Researcher: The target is fatty acid-binding protein 12-like from Ptychodera flava.

Target sequence: MSNLVGKWKGDHSENMENFLKAIGVGDAAKKVAESDNVSVEISVSGDGTWTIDTVGGIVKKNKIIFKPGVPFEDVRPGSKTEKIVVTLEDDKLITKPVDNPDGASSVWQVVDGHAILAVTKGDVTAKRIFNKV

Starting binder: MSLEEILLEFVEAAKKAYKSENAEEALRYLDSWFEGLMENLKKVYDPEDFEEAKRKLRIIFEALKEDVRKYYENQ

Structure prediction before any mutation:
């Protein structure tokens, strides 16, 4: 069973501070992030289907359902709907766009009992840290 | 989708806005960009959840516009 399976409550965000400050939004972004009461439930069914169910956050309540390695359509914030694929490698869920190499990618993993969602686009990575519920 | 993913979009939009010839062009681009971002997000929210998200993201957007305007005033 993956260490990612379970209920997770968002705690704080890390990195990007220099980029956010450089564009004048550091204080605004911090204020908004402090009000972001996001929770995530990650589960796997008996047939190997994964569900990531995001609730309570400022940004989109979304549930994604997938089988590792099988592409599916998802709504992305910076563009139209894209085909994405999620793979499972070394107990990490790695999300990448199929037909857009410049698109955002992400990694879910557990480090020292905390779930971490890292999102990367170009040379910038942002992380959200979650505590087990 | 996460707040962090949205913040990455703000950084990218800002980079484009700072490459404009003047403040008017930069702010026009940002207004169009934010409208597009809101249209994308609207597709996946219940109406009441969307209005709350929009309100909070607008706080960040207005801070960005203020920074861009000040940048071009100092050119």
């Amino acid at each position: 069973m993956s260490n990612l399976v379970g209920k997770w409550k968002g705690d704080h965000s890390e990195n990007m501070e220099n980029f956010l400050k450089a564009i004048g939004v550091g204080d605004a972004a911090k204020k908004v992030a402090e009000s972001d009461n996001v929770s995530v439930e990650i589960s796997v069914s008996g047939d190997g289907t994964w569900t990531i169910d995001t609730v309570g956050g400022i940004v989109k309540k979304n549930k994604i359902i997938f089988k590792p390695g099988v592409p599916f359509e998802d709504v992305r914030p910076g563009s139209k709907t894209e085909k994405i694929v999620v793979t499972l490698e070394d107990d990490k869920l790695i999300t990448k766009p199929v037909d857009n190499p410049d698109g955002a990618s992400s990694v879910w993993q557990v480090v020292d009992g905390h779930a971490i969602l890292a999102v990367t686009k170009g040379d910038v990575t942002a992380k959200r840290i979650f505590n087990k519920v | 989708m996460s707040l962090e993913e949205i913040l990455l979009e703000f950084v990218e939009a800002a980079k484009k806005a700072y490459k404009s010839e003047n403040a008017e062009e930069a702010l026009r681009y940002l207004d169009s960009w934010f409208e597009g971002l809101m249209e994308n997000l609207k597709k996946v929210y219940d109406p009441e959840d969307f209005e709350e998200a929009k309100r909070k993201l607008r706080i960040i957007f207005e801070a960005l516009k203020e920074d861009v305007r000040k940048y071009y005033e100092n050119q």

Modeller: All structures and binding effects here are computed, with no binder made or tested.

Researcher: What happens to the binder with tryptophan in place of Glu9 and tyrosine in place of Ala53?

Modeller: The pair is predicted to be strongly deleterious. Glu9, in helix 1, forms a salt bridge with target Lys121, which tryptophan cannot keep. In helix 3, Ala53 rests on target Ile58, while tyrosine only grazes target Lys60 and Lys61. The binder shifts position, perhaps from the lost charge, the added bulk or both. The starting design remains the reference.

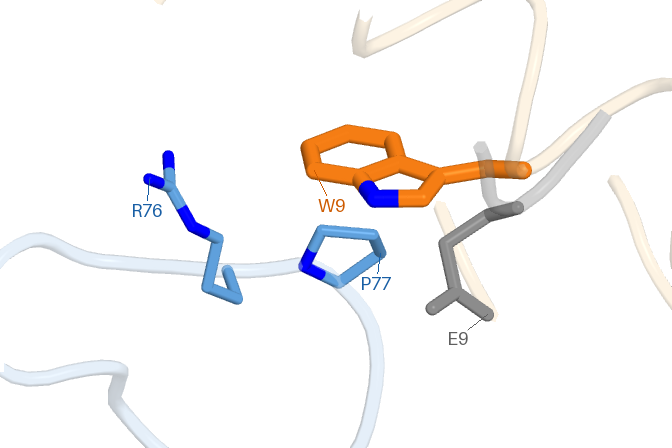
Tryptophan in place of Glu9 near target Arg76 and Pro77, with the old binder overlaid on the new pose; old side chains are gray, new ones orange and target residues blue. These views use one predicted model apiece and draw its polar contacts as dashes; only those that persist from model to model count as bonds in the text.

Researcher: And aspartate in place of Ile60, in helix 3?

Modeller: That is predicted to be deleterious. Ile60 covers target Val25, Ala28, Ala29 and Val32. Aspartate hydrogen-bonds to the Ala29 backbone but loses Ala28 and Val32, and a charge probably suits this nonpolar patch poorly.

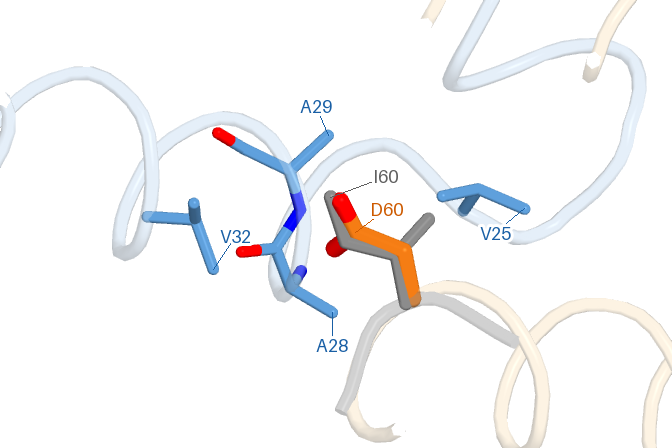
Aspartate in place of Ile60, with target Val25, Ala28, Ala29 and Val32.

Researcher: What about tryptophan in place of Ile60, with leucine in place of Asp67?

Modeller: This step is also predicted to be deleterious. Tryptophan reaches target Leu20 and bonds to the Ala29 backbone, yet it too gives up Ala28 and Val32. Leucine keeps Asp67's contacts with target Ile23 and Gly24. Shape may matter at position 60, though the two effects cannot be separated. Ile60 stays.

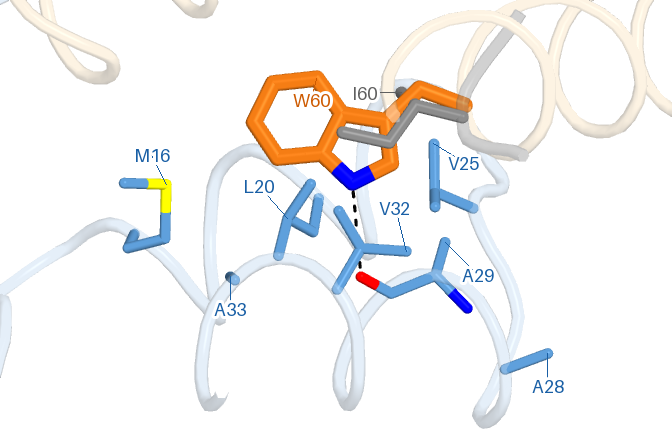
Tryptophan in place of Ile60, with target Leu20, Val25, Ala28, Ala29 and Val32.

Researcher: Take methionine in place of Leu8, tryptophan in place of Tyr45 and valine in place of Ala63.

Modeller: Together they are predicted to be neutral. Methionine trades target Met16, Thr120 and Lys121 for Phe19 and Thr125. Tryptophan, in the loop after helix 2, keeps tyrosine's packing on target Val59 and Lys60 but drops its backbone hydrogen bonds. Valine adds target Ala28. Gains and losses may cancel, and none is kept.

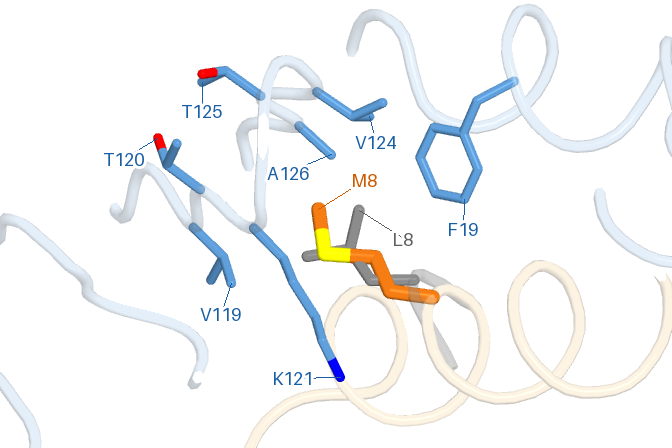
Methionine in place of Leu8, with target Phe19, Val119, Val124 and Thr125.

Researcher: And methionine in place of Leu8, glutamate in place of Asp49 and phenylalanine in place of Leu64?

Modeller: The combination is predicted to be deleterious. Methionine again swaps target Met16 for Phe19. In helix 3, glutamate gains a salt bridge to target Lys60, and phenylalanine settles on target Ile23, which leucine only brushes. However, binder Ala14 and Tyr18 lose Ile23, so the ring may displace existing packing.

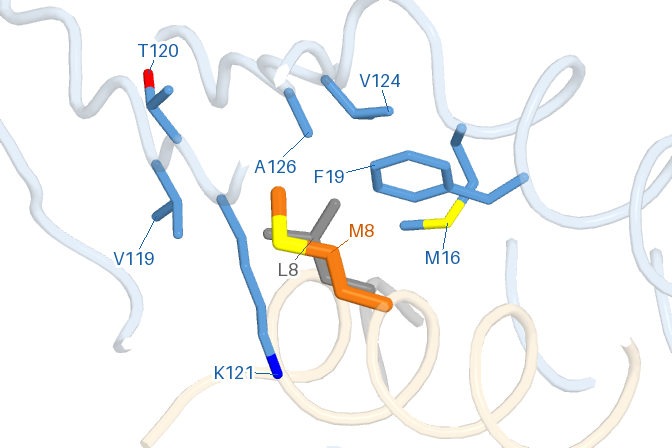
Methionine in place of Leu8, with target Met16, Phe19, Val119 and Val124.

Researcher: What does methionine in place of Leu8 do alone?

Modeller: It is predicted to be neutral. It retains target Met16, Val119 and Val124, exchanging Thr120 and Lys121 for Thr125 and Ala126. Either nonpolar chain seems to fit, which suggests the previous loss involves the other mutations. The reference keeps leucine.

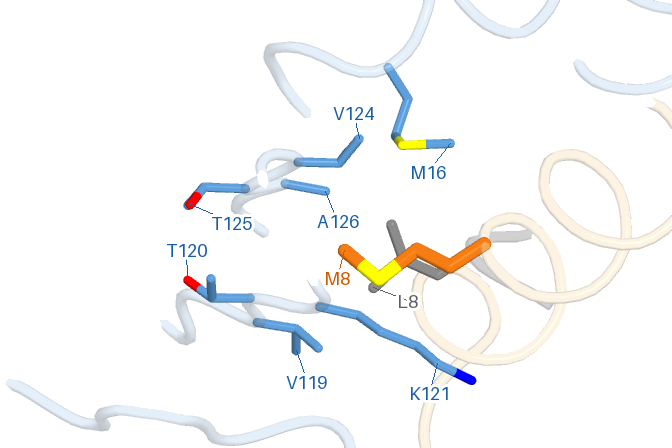
Methionine in place of Leu8, with target Met16, Val119, Val124, Thr125 and Ala126.

Researcher: How about serine in place of Glu12 and histidine in place of Asp67?

Modeller: This pair is predicted to be beneficial and becomes the reference. Serine touches target Lys121, as glutamate does. Histidine keeps target Ile23 and Gly24 and adds a hydrogen bond to the Ala22 backbone. That bond could help anchor helix 3, but neither mutation is isolated.

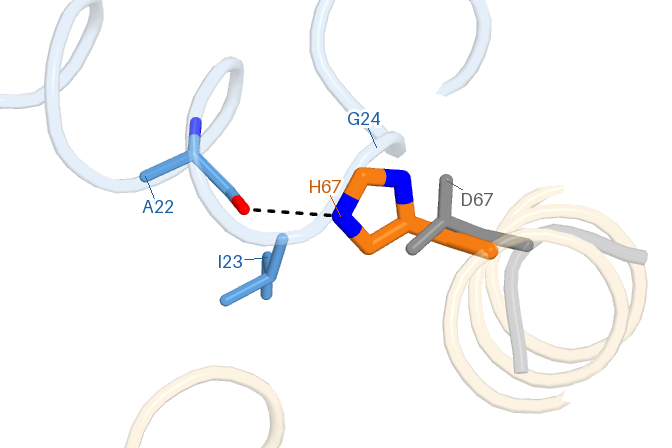
Histidine in place of Asp67, with target Ala22, Ile23 and Gly24.

Researcher: Methionine in place of Leu7?

Modeller: The change is predicted to be neutral. This helix 1 position loses target Ala29 but holds Met16 and Leu20, apparently enough nonpolar contact. Leu7 stays.

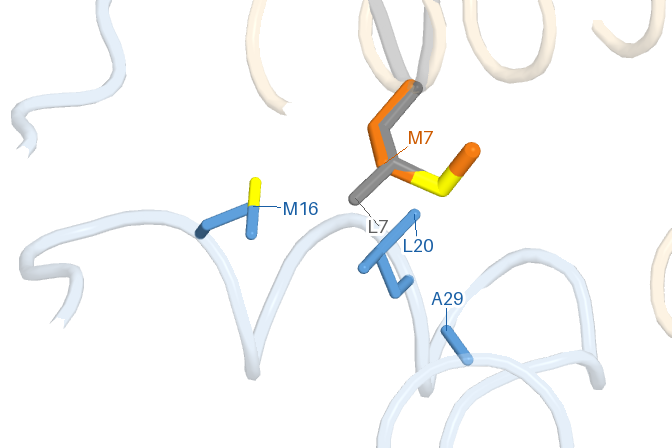
Methionine in place of Leu7, with target Met16, Leu20 and Ala29.

Researcher: What about alanine in place of Tyr45?

Modeller: That is predicted to be beneficial, giving a new reference. Tyrosine lies against target Ile58, Val59 and Lys60 and bonds to the Ile58 backbone, whereas alanine makes no lasting contact. Binder Val44 now reaches target Val59, and binder Asn40 bonds to the target's Arg76 backbone. Removing the ring may let helix 2 seat better.

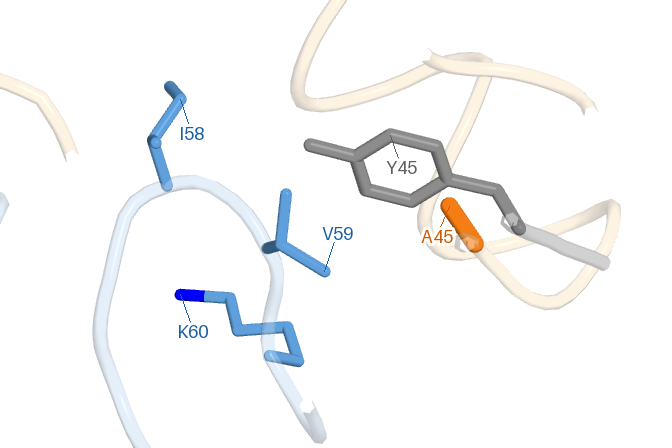
Alanine in place of Tyr45, with target Ile58, Val59 and Lys60.

Researcher: And aspartate in place of Glu35?

Modeller: It is predicted to be neutral and is not kept. Neither acid at this helix 2 position engages the target consistently.

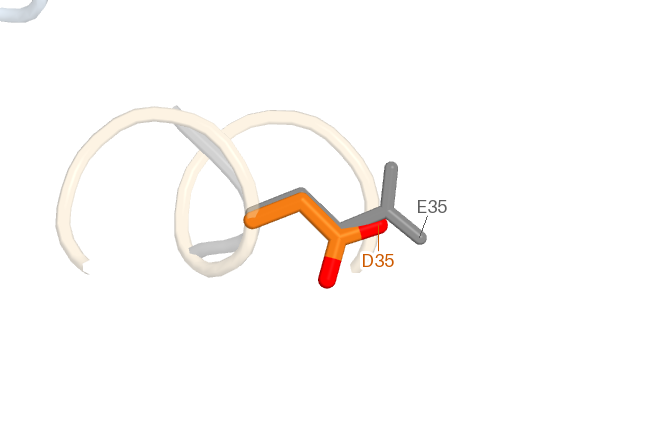
Aspartate in place of Glu35, with no target residue close enough to draw.

Researcher: Arginine in place of Lys42, with glutamate in place of Asp46?

Modeller: These are predicted to be neutral too. Position 42 has no stable target contact either way. Glutamate loses the loop's salt bridge from Asp46 to target Lys61, which seems dispensable. The reference is unchanged.

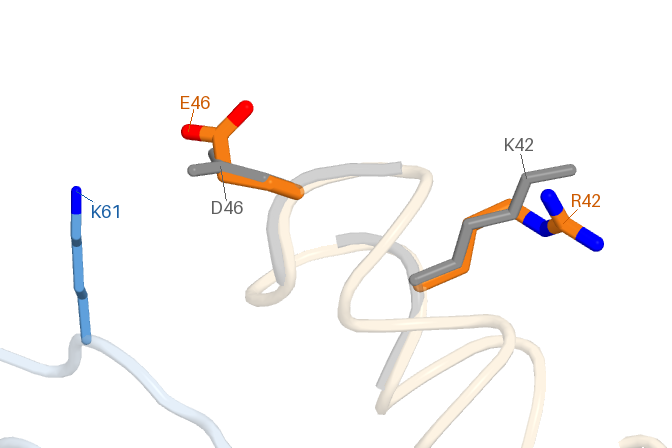
Arginine in place of Lys42 and glutamate in place of Asp46, with target Lys61.

Researcher: Consider methionine in place of Ser2, tryptophan in place of Phe34 and leucine in place of Ile59.

Modeller: The trio is predicted to be beneficial, and all three enter the reference. Near the N-terminus, serine hardly meets the target, while methionine nestles against target Val38, Thr54, Trp108, Leu117 and Phe130. Position 34 stays off the interface, and position 59 only skims it. Filling that largely hydrophobic pocket is the likeliest explanation, though methionine is not examined alone.

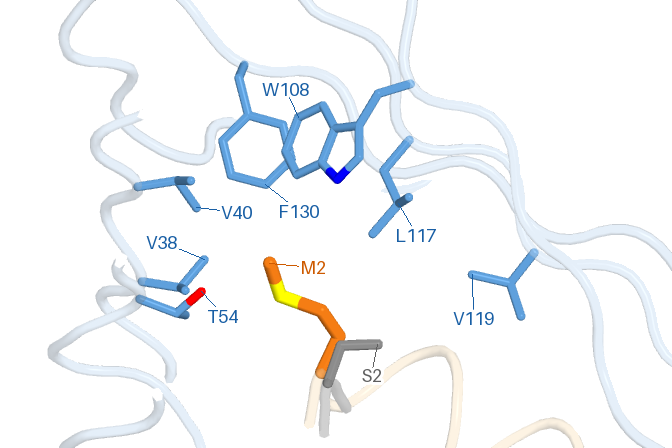
Methionine in place of Ser2, with target Val38, Thr54, Trp108, Leu117 and Phe130.

Researcher: What about arginine in place of Glu4 and arginine in place of Lys56?

Modeller: This step is predicted to be deleterious. Glu4, in helix 1, hydrogen-bonds to target Ser13 and pairs with target Arg128; arginine loses both bonds. Arg56 keeps lysine's contacts with target Val32, Ser35 and Ile58. Binder Met2 also loses target Val38 and Trp108. The charge reversal is the likelier cause, and neither is kept.

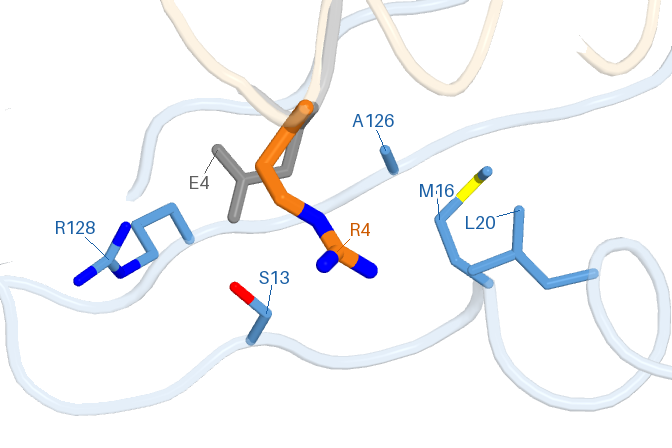
Arginine in place of Glu4, with target Ser13, Ala126 and Arg128.

Researcher: And histidine in place of Leu8, leucine in place of Glu9 and valine in place of Asn40?

Modeller: They are predicted to be strongly deleterious. Histidine bonds to the target's Val119 backbone but puts a polar ring in a nonpolar site. Leucine forfeits the salt bridge to target Lys121, and valine cannot make asparagine's hydrogen bonds to the backbone of target Pro77 and Ser79. Any of these could contribute.

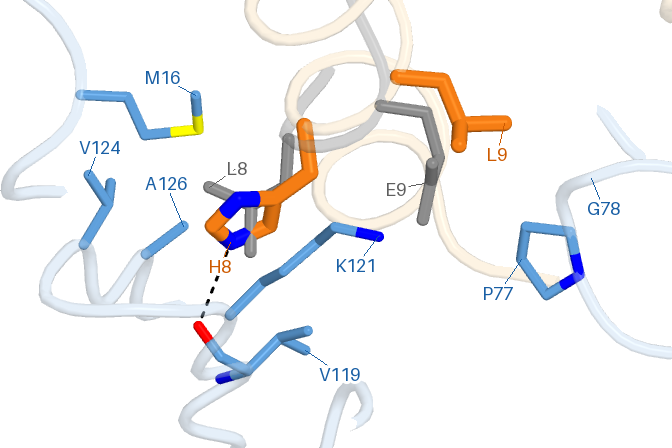
Histidine in place of Leu8 and leucine in place of Glu9, with target Met16, Pro77, Val119 and Lys121.

Researcher: Glutamine in place of Glu4, with lysine in place of Ala14?

Modeller: That pair is predicted to be strongly deleterious as well. Glutamine leaves target Ser13 and Arg128 and bonds to the Leu117 backbone. Lysine replaces alanine's packing on target Ile23 with a backbone hydrogen bond, and binder Met1 loses target Val75 and Arg76. Both replacements of Glu4 break its salt bridge, suggesting it matters, though each comes with another mutation.

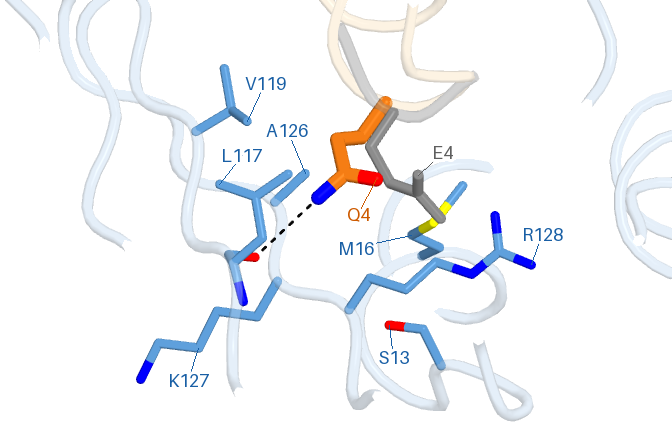
Glutamine in place of Glu4, with target Ser13, Leu117, Val119 and Arg128.

Researcher: Lysine in place of Val44?

Modeller: It is predicted to be neutral. Lysine keeps target Val75 and trades Val59 for a salt bridge to Asp74 and a hydrogen bond to Asn62. Binder Met1 loses its own bond to that asparagine, possibly offsetting the gain. Val44 stays.

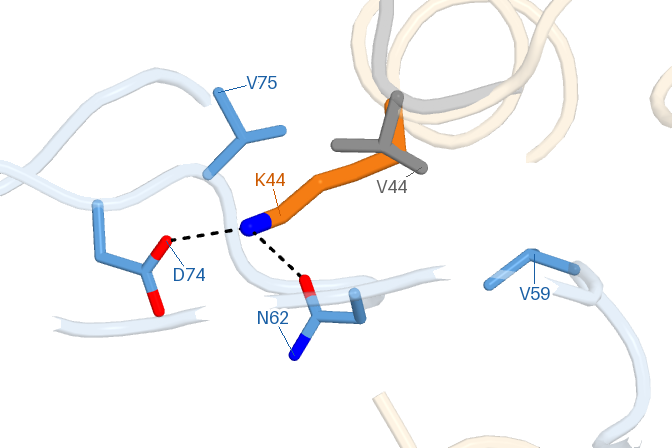
Lysine in place of Val44, with target Val59, Asn62, Asp74 and Val75.

Researcher: And asparagine in place of His67?

Modeller: This is predicted to be neutral, so histidine remains. Asparagine touches target Ile23 and Gly24 in the same way, and bonds to the backbone of Ile23 instead of Ala22. Either hydrogen-bond donor appears to serve.

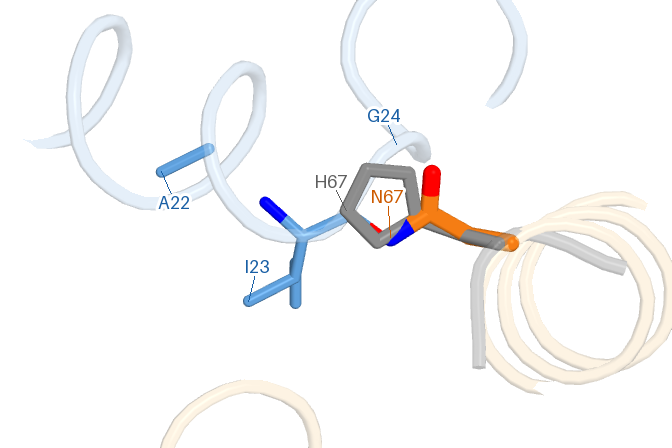
Asparagine in place of His67, with target Ala22, Ile23 and Gly24.

Researcher: Which design comes out best overall?

Modeller: The one carrying Met2, Ser12, Trp34, Ala45, Leu59 and His67. It is predicted to be far better than the start, with a confidently modelled interface.

Final binder: MMLEEILLEFVSAAKKAYKSENAEEALRYLDSWWEGLMENLKKVADPEDFEEAKRKLRLIFEALKEHVRKYYENQ

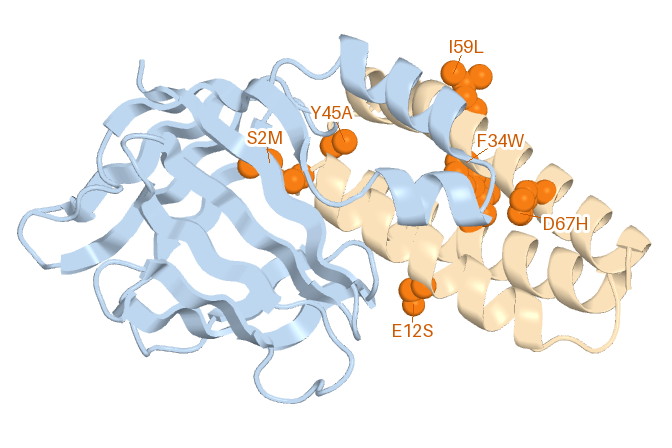
The final complex, with the target pale blue, the binder pale orange and side chains that differ from the start as orange spheres.

Researcher: What does this target want from a binder?

Modeller: The predictions favor nonpolar side chains at binder position 2, beside target Trp108 and Phe130, and at 7 and 8, beside target Met16, where leucine or methionine fits. Isoleucine at 60 suits the patch from target Val25 to Val32. They favor acids at binder 4 and 9 for target Arg128 and Lys121, hydrogen-bond donors at 40 and 67 for the target backbone, and a small residue at 45.

They disfavor aspartate at 60 and, less certainly because the mutations come in groups, removing those two acids, histidine at 8, lysine at 14 or large rings at 53, 60 and 64. A new hydrogen bond or salt bridge seldom appears to pay when it costs existing packing.